# A helical minibinder against kynurenine formamidase

The starting design was a minibinder of 81 residues that laid two helices against a surface of kynurenine formamidase made mostly of loops. Every structure here was computed, and every effect on binding was judged from a modelled interface rather than measured.

Target sequence: MRIIDISMEIHADMVVYPGDPAPRFEQLSTLAEGEMNVSLLTMGSHTGTHVDAQLHISDQGRSVADLPLDSLYGPCEVLDLTGVGRVIHAKHLQGQDIDYGSIVLLKTRNSLEQYESFREDYTYLSEDAAQYLVDKGLRTLGIDYLSVEAQEGSGRVHELLVQRMTVFESLYLKDVQPGRYIFCGLPLKLRTDGAPVRAILIEA

Starting binder: SRKIELELESQRLTQRMKRLIREDPDAEEARLVKLEYYRALIAAQKQGASAESILALTEEYLGEVAEAIARHRVEKARREG

Computed backbone of the complex, before any changes:
């Protein structure tokens, strides 16, 4: 059994989506002062590798704490979309063998680029691609950048996807070969709109 | 602290911009203004701009997004009249 870590490190200088809060770590007590080391963590609910819950897009949506466990753990397919430019369209997905109700992770050109600073030229899903994935009945979708949607987008791609499925963003897929795995992306059990995740792949 | 309060306010205003656009998703001008905001925000952060300067920048662009939405609504009403 081989375990592959597909998570971004969370640190104070990490890349965040523009306008989102930067993580902060405050040391509250130290061994040097005769105490235990204890830190206060302050971070956004969509920091680093993270999951989106329906509450992200709707006040009536379920929180992260209520996400179905089979949307967070199970057999998955990592698709090779590294040959696509900036925009994933439905035509790029129609040639892929996507099973109904599956967990699908998109490895794109984003995984071939740096993650130290925000890139405006990141690969994202068009509205038609998002609708195609909804029509395929996915249980879970993951992508290898901070957003599934264009920076100039209206929010419609998020609405389409998050209303119908569990969505992971900022998956670290650089060293992952496309193929079949067991996905595990269990978040902290928070009653929030999203949560950071230590995501992994398990080779069967 | 005062810096953290200003940062949280800027983040709240950024979410307000996103909401205005979600309510009028075909307002292309407003979406482009938000893109320009993100470019300006990234540049200001790289230059070490203060939390006060970033809040002022965010307030300015929120106003511009709101004006773009208003223009879009007027244009839409004229087309449908």
């Amino acid at each position: 059994m081989r375990i592959i870590d597909i998570s971004m490190e969370i640190h104070a200088d990490m890349v965040v989506y523009p306008g989102d809060p930067a993580p902060r770590f405050e040391q509250l007590s130290t061994l040097a002062e005769g105490e235990m080391n204890v830190s206060l963590l302050t971070m956004g609910s969509h920091t680093g590798t993270h999951v989106d819950a329906q509450l992200h897009i709707s006040d009536q949506g379920r929180s992260v704490a209520d996400l179905p466990l089979d949307s967070l753990y199970g057999p998955c397919e990592v698709l090779d979309l590294t040959g696509v430019g900036r925009v994933i369209h439905a035509k790029h997905l129609q040639g892929q063998d996507i099973d109904y109700g599956s967990i699908v992770l998109l490895k794109t050109r984003n995984s071939l680029e740096q993650y130290e600073s925000f890139r405006e030229d990141y690969t994202y899903l068009s509205e038609d691609a998002a609708q195609y994935l909804v029509d395929k009945g996915l249980r879970t979708l993951g992508i290898d950048y901070l957003s599934v949607e264009a920076q100039e987008g209206s929010g419609r791609v998020h609405e389409l996807l998050v209303q119908r499925m569990t969505v992971f963003e900022s998956l670290y897929l650089k060293d992952v070969q496309p193929g079949r795995y067991i996905f595990c992306g269990l978040p902290l059990k928070l009653r929030t709109d999203g949560a950071p995740v230590r995501a992994i792949l398990i080779e069967a | 602290s005062r810096k953290i309060e200003l940062e949280l306010e800027s983040q709240r205003l950024t979410q307000r911009m996103k909401r205005l656009i979600r309510e009028d998703p075909d307002a292309e001008e407003a979406r482009l203004v938000k893109l320009e905001y993100y470019r300006a925000l990234i540049a200001a952060q790289k230059q070490g701009a203060s939390a006060e300067s970033i809040l002022a920048l965010t307030e300015e662009y929120l106003g511009e997004v709101a004006e773009a939405i208003a223009r879009h609504r007027v244009e839409k009403a004229r087309r449908e009249g």

On the binder's first helix, I4 and E7 met the target's R24, Q11 rested on its P21, and I21 lay against its S154. On the second helix, Y38, L41 and I42 gathered around the target's P18, while R31, K34 and L35 lined its loop from Q151 to S154 and R39 paired with its E120. Each step made one mutation in the running best and was compared with it.

## Step 1: I42→V

I42→V, on the second helix, was predicted to be harmless, and the starting design stayed the running best. Valine is one carbon smaller than isoleucine but still rested on the target's P18, which apparently preserved enough nonpolar contact.

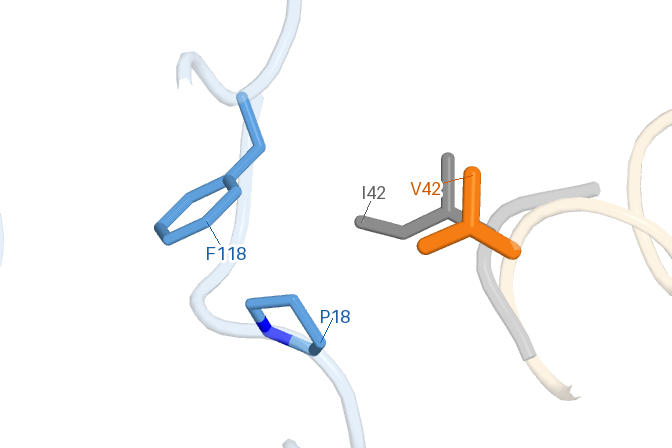
I42→V beside target P18 and F118, with the old side chain in gray, the new one in orange and target residues in blue. In every panel, a dashed line is a polar contact in that particular model; the text follows the consensus of the predictions, so the two can differ.

## Step 2: R22→E

The prediction for R22→E was very harmful, and it was dropped. This first-helix arginine had only grazed the target's S154, G155 and E159, yet with glutamate the binder could not be placed reliably. Repulsion from E159 is a plausible cause.

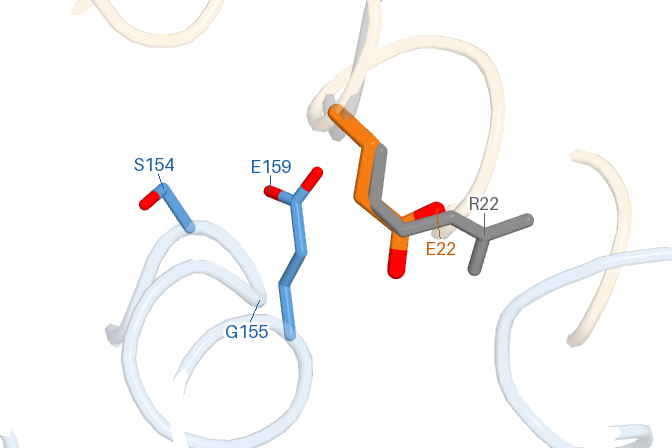
R22→E with target S154, G155 and E159.

## Step 3: L35→N

L35→N came out as very harmful in the modelling and was discarded. From the second helix, leucine had leaned on the target's Q151 and E152, whereas the variant had no dependable binding position. Even polar side chains have nonpolar stems, which leucine probably covered better than asparagine could.

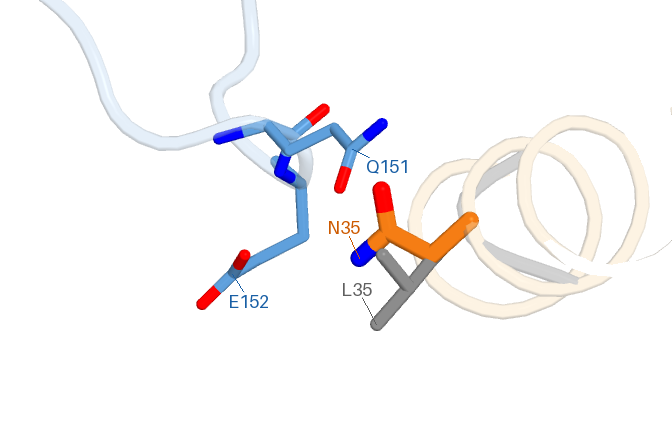
L35→N laid onto the earlier design's pose, with target Q151 and E152.

## Step 4: R39→T

One helical turn along, R39→T was predicted to be harmful and was not kept. Arginine had lain against the target's E120 and formed a salt bridge with it. Threonine, short and neutral, cannot make that pairing, which may be why the binder's placement became uncertain.

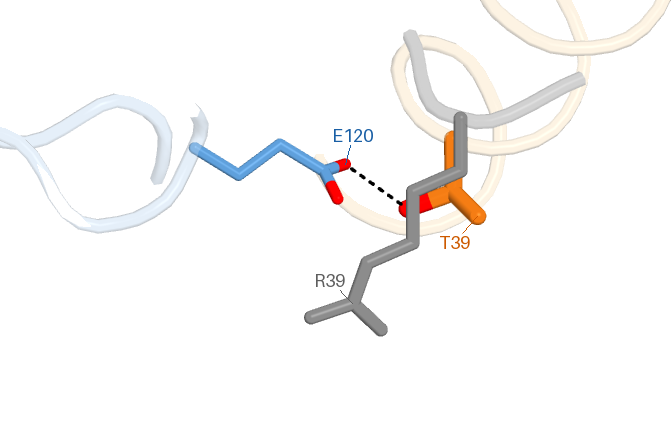
R39→T with target E120.

## Step 5: R31→K

R31→K, on the second helix, was computed to be harmful and set aside. Arginine had hydrogen-bonded to the backbone of the target's E152 and stretched along E152, G153 and S154. Lysine kept the charge but gave no trustworthy arrangement, suggesting that arginine's reach or its flat, hydrogen-bonding tip mattered.

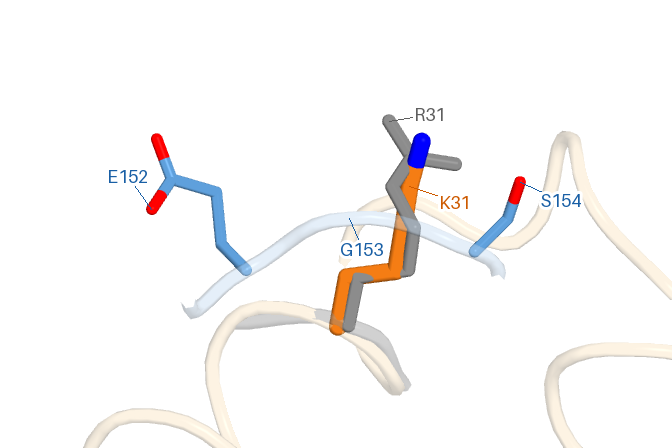
R31→K with target E152, G153 and S154.

## Step 6: I42→T

Modelling marked I42→T as harmful, so isoleucine stayed. It had sat on the target's P18, while the variant found no clear placement. Threonine resembles the tolerated valine with a hydroxyl replacing one methyl, which points to polarity as the problem.

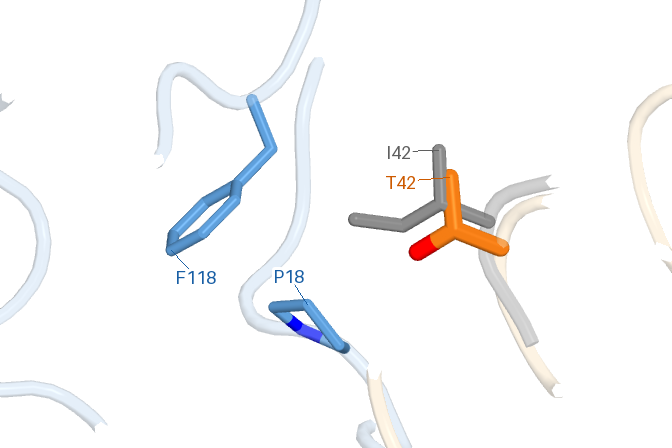
I42→T with target P18 and F118.

## Step 7: I42→D

I42→D was also predicted to be harmful and was dropped. In place of isoleucine's contact with the target's P18, there was again no reliable complex. Burying a carboxylate against a proline ring would strip away its water with little compensation.

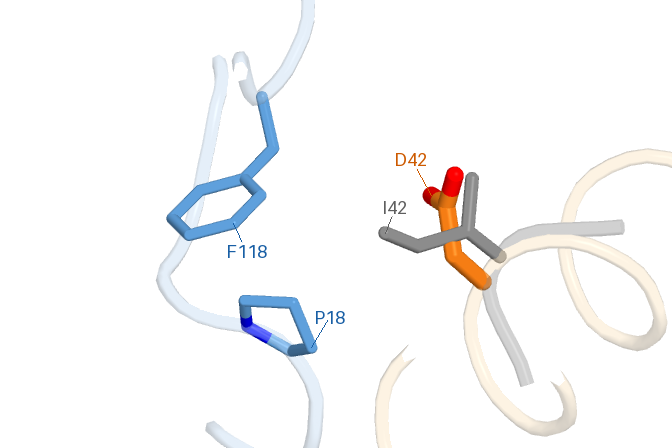
I42→D with target P18 and F118.

## Step 8: I21→V

I21→V, on the first helix, was predicted to be very helpful and became the running best. Valine touched the target's S154 just as isoleucine had, and the differences lay elsewhere. The binder's R22 now rested on the target's I57 and hydrogen-bonded to its backbone, and the binder's K34 gained a hydrogen bond to the backbone of target Q151. Meanwhile, the binder's R31, L35 and R39 lost close packing with target E152, Q151 and E120, respectively. The smaller side chain may have let the helices settle into a better position.

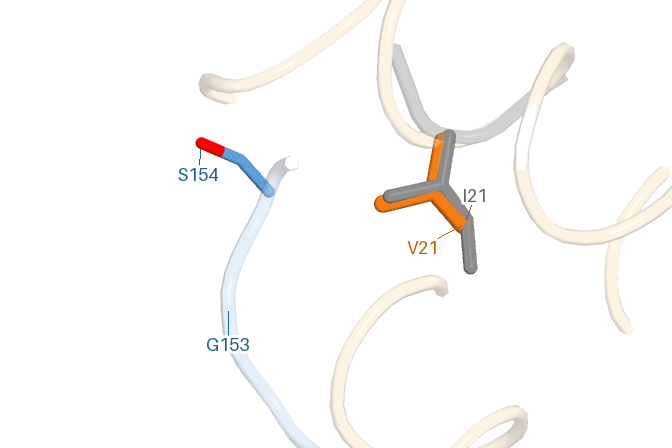
I21→V with target G153 and S154.

## Step 9: E7→N

The computed effect of E7→N was very harmful, so glutamate was retained. This first-helix residue had paired with the target's R24 at the start but had no consistent partner in the running best. The contacts therefore do not explain why the asparagine variant lacked a well-defined position.

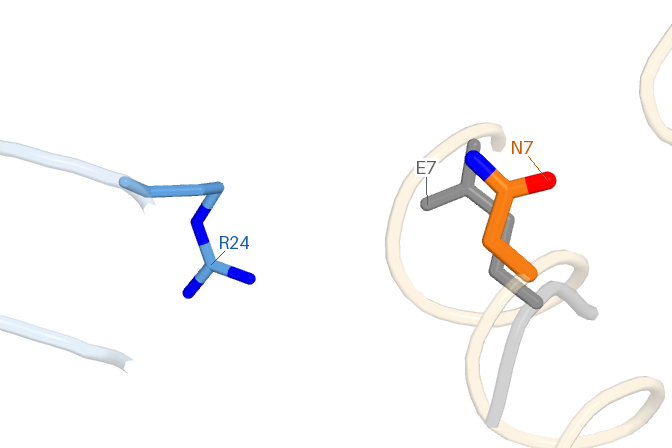
E7→N with target R24.

## Step 10: I4→E

Near the start of the first helix, I4→E was predicted to be harmful and was left behind. Isoleucine had only brushed the target's R24, and glutamate formed a salt bridge with it. The binder's Q11 and L35 also gained contact with target D20 and Q151, respectively. However, the binder's V21 left target S154, and its R22 lost hold of target I57. A new charge pair at one end of the helix seems to have cost more valuable contacts at the other.

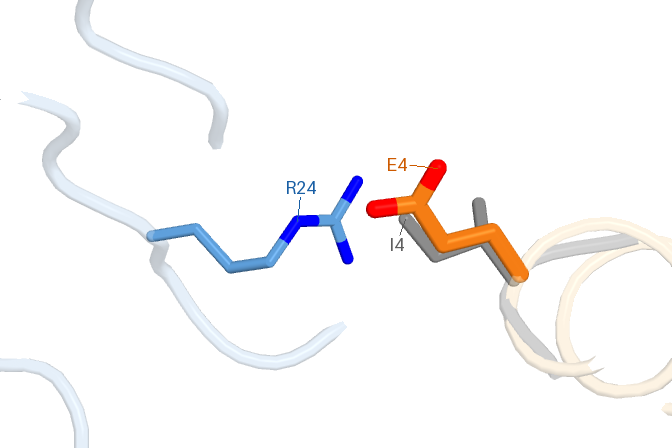
I4→E with target R24.

## Step 11: R31→H

R31→H registered as very harmful in the prediction and was rejected. Histidine lay against the target's S154, as arginine did in the running best, so the contacts leave this loss unexplained.

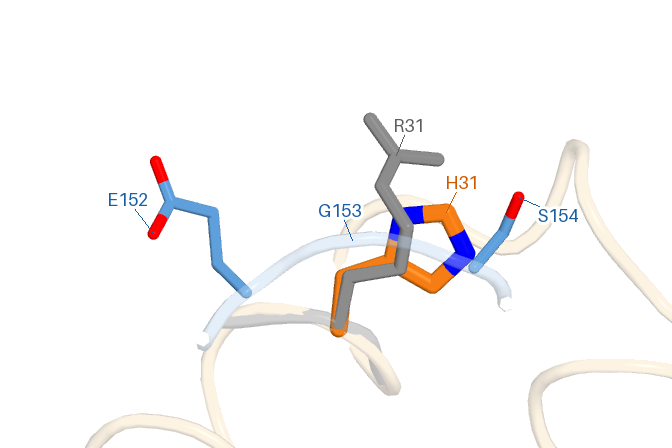
R31→H with target E152, G153 and S154.

## Step 12: Q11→N

Predicted to be helpful, Q11→N joined V21 in the running best. Asparagine kept glutamine's contact with the target's P21 and added a hydrogen bond to the backbone of its G19. Farther along the binder's first helix, T14 came to rest on target G19, and Q15 hydrogen-bonded to target D20. The same amide on a shorter stem probably let the helix fit this loop more closely.

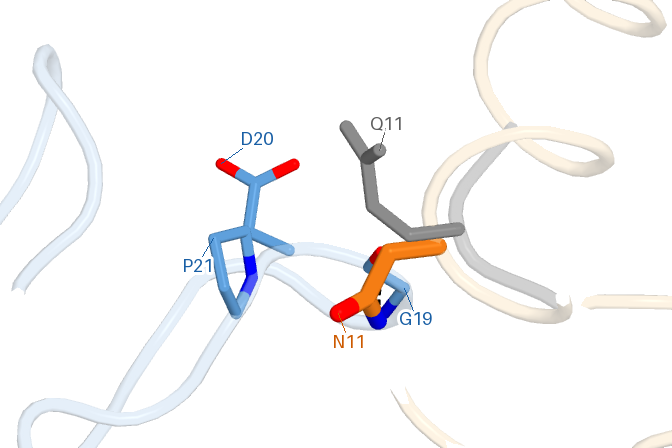
Q11→N with target G19, D20 and P21.

## Step 13: R31→D

R31→D was computed to be harmful, and arginine stayed. Where arginine had rested on the target's S154, aspartate only skimmed that residue and E152. Charge repulsion may have contributed, but lysine and histidine had fared poorly too, so losing arginine's particular shape is the more general inference.

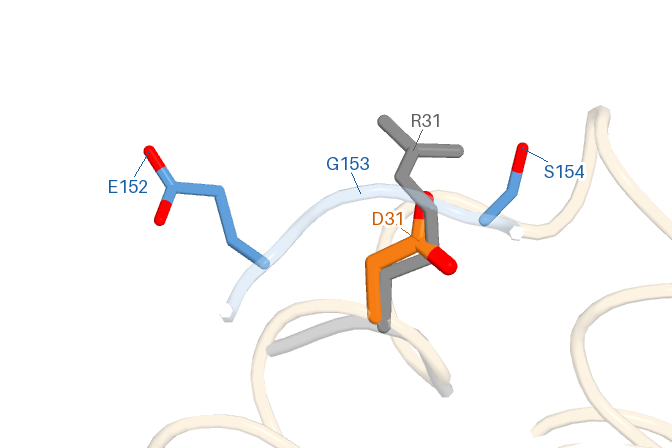
R31→D with target E152, G153 and S154.

## Step 14: I42→L

I42→L appeared harmless in the modelling, leaving the running best unchanged. Isoleucine by now touched the target's P18, F118 and E120, and leucine did the same. Nonpolar character seemed to count for more here than exact branching.

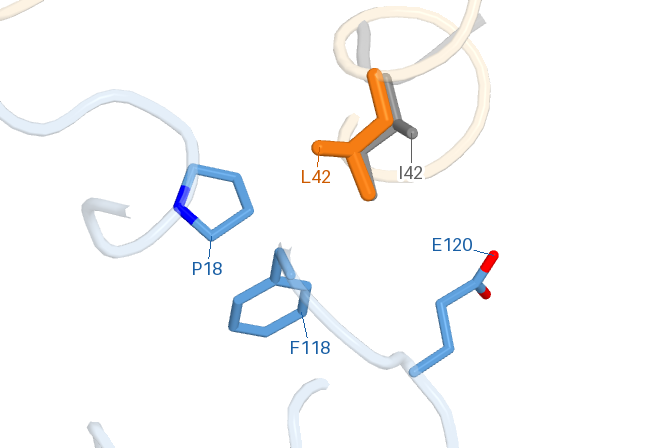
I42→L with target P18, F118 and E120.

## Step 15: P25→E

In the loop between the two helices, P25→E was predicted to be harmless but was not adopted. Proline had made glancing contact with the target's S154, and glutamate just reached S154 and R156. The opposite charges formed no salt bridge, consistent with a position on the rim of the interface.

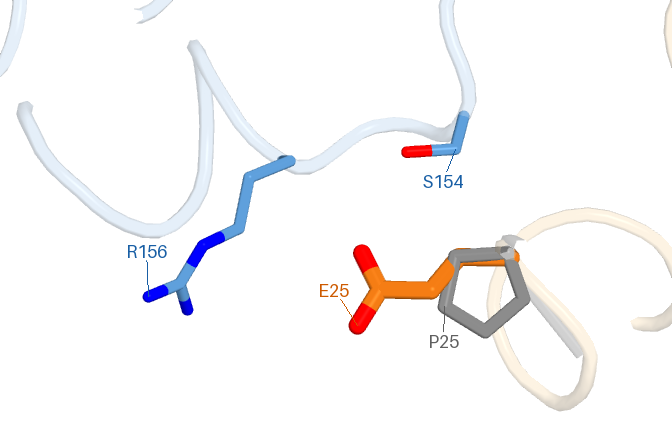
P25→E with target S154 and R156.

## Step 16: R22→F

The prediction for R22→F was harmless, and the running best kept arginine. That arginine had lain on the target's I57, hydrogen-bonded to its backbone and formed a salt bridge with E159. Phenylalanine instead pressed against the target's G155 and E159, and its broad ring may have made up for the lost polar bonds.

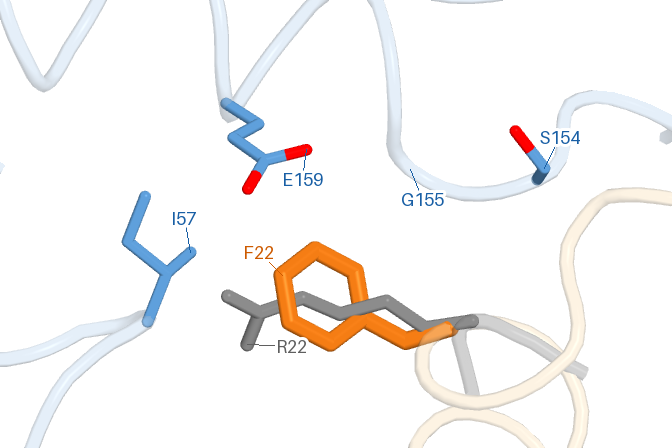
R22→F with target I57, S154, G155 and E159.

## Step 17: E28→K

E28→K, early in the second helix, was computed to be harmless and was not carried forward. Neither side chain made lasting contact with the target, which probably explains why reversing the charge mattered so little.

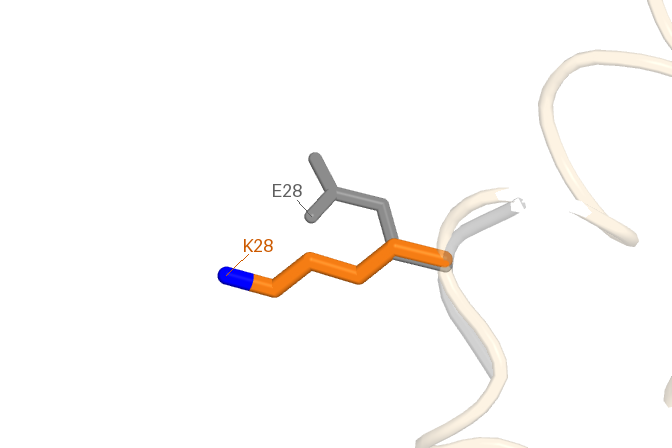
E28→K, with no target residue near enough to be drawn.

## The design with I21→V and Q11→N

The overall best design carried I21→V and Q11→N. Its interface was modelled with confidence, and it was predicted to be far better than the start.

Final binder: SRKIELELESNRLTQRMKRLVREDPDAEEARLVKLEYYRALIAAQKQGASAESILALTEEYLGEVAEAIARHRVEKARREG

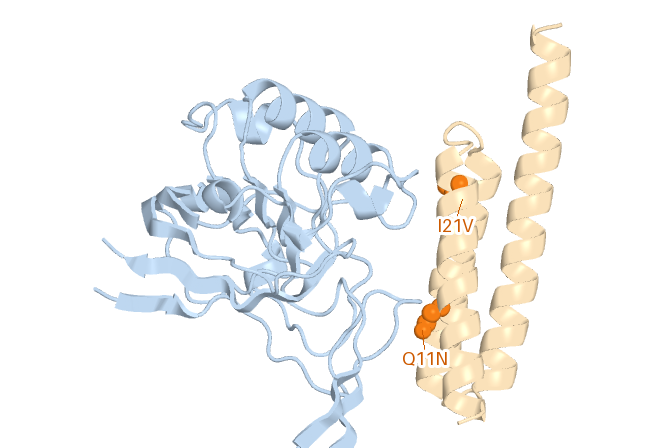
The whole final complex, with the target in pale blue, the binder in pale orange and the side chains changed by I21→V and Q11→N as orange spheres.

## What this target wants from a binder

The predictions favored a nonpolar cluster around the target's P18, supplied by the binder's Y38, L41 and I42. Only position 42 was varied, and it accepted valine or leucine. Along the same helix, they favored arginine at 31 and leucine at 35 against the target's Q151 to S154 loop, with the binder's K34 bonding to that loop's backbone, and arginine at 39 opposite target E120.

On the first helix, they favored slightly shorter side chains: valine at 21 beside target S154, and asparagine at 11 bonding to the backbone of target G19. Position 22 could hold arginine or phenylalanine, and I4 and E7 were best left in place. Binder positions 25 and 28 tolerated the charge changes tried.

The predictions argued against polar or charged replacements at binder positions 35 and 42, a short neutral residue at 39, and every substitute tried for R31. They also disfavored glutamate at 22, near the target's E159, and at 4, even though it made a salt bridge there.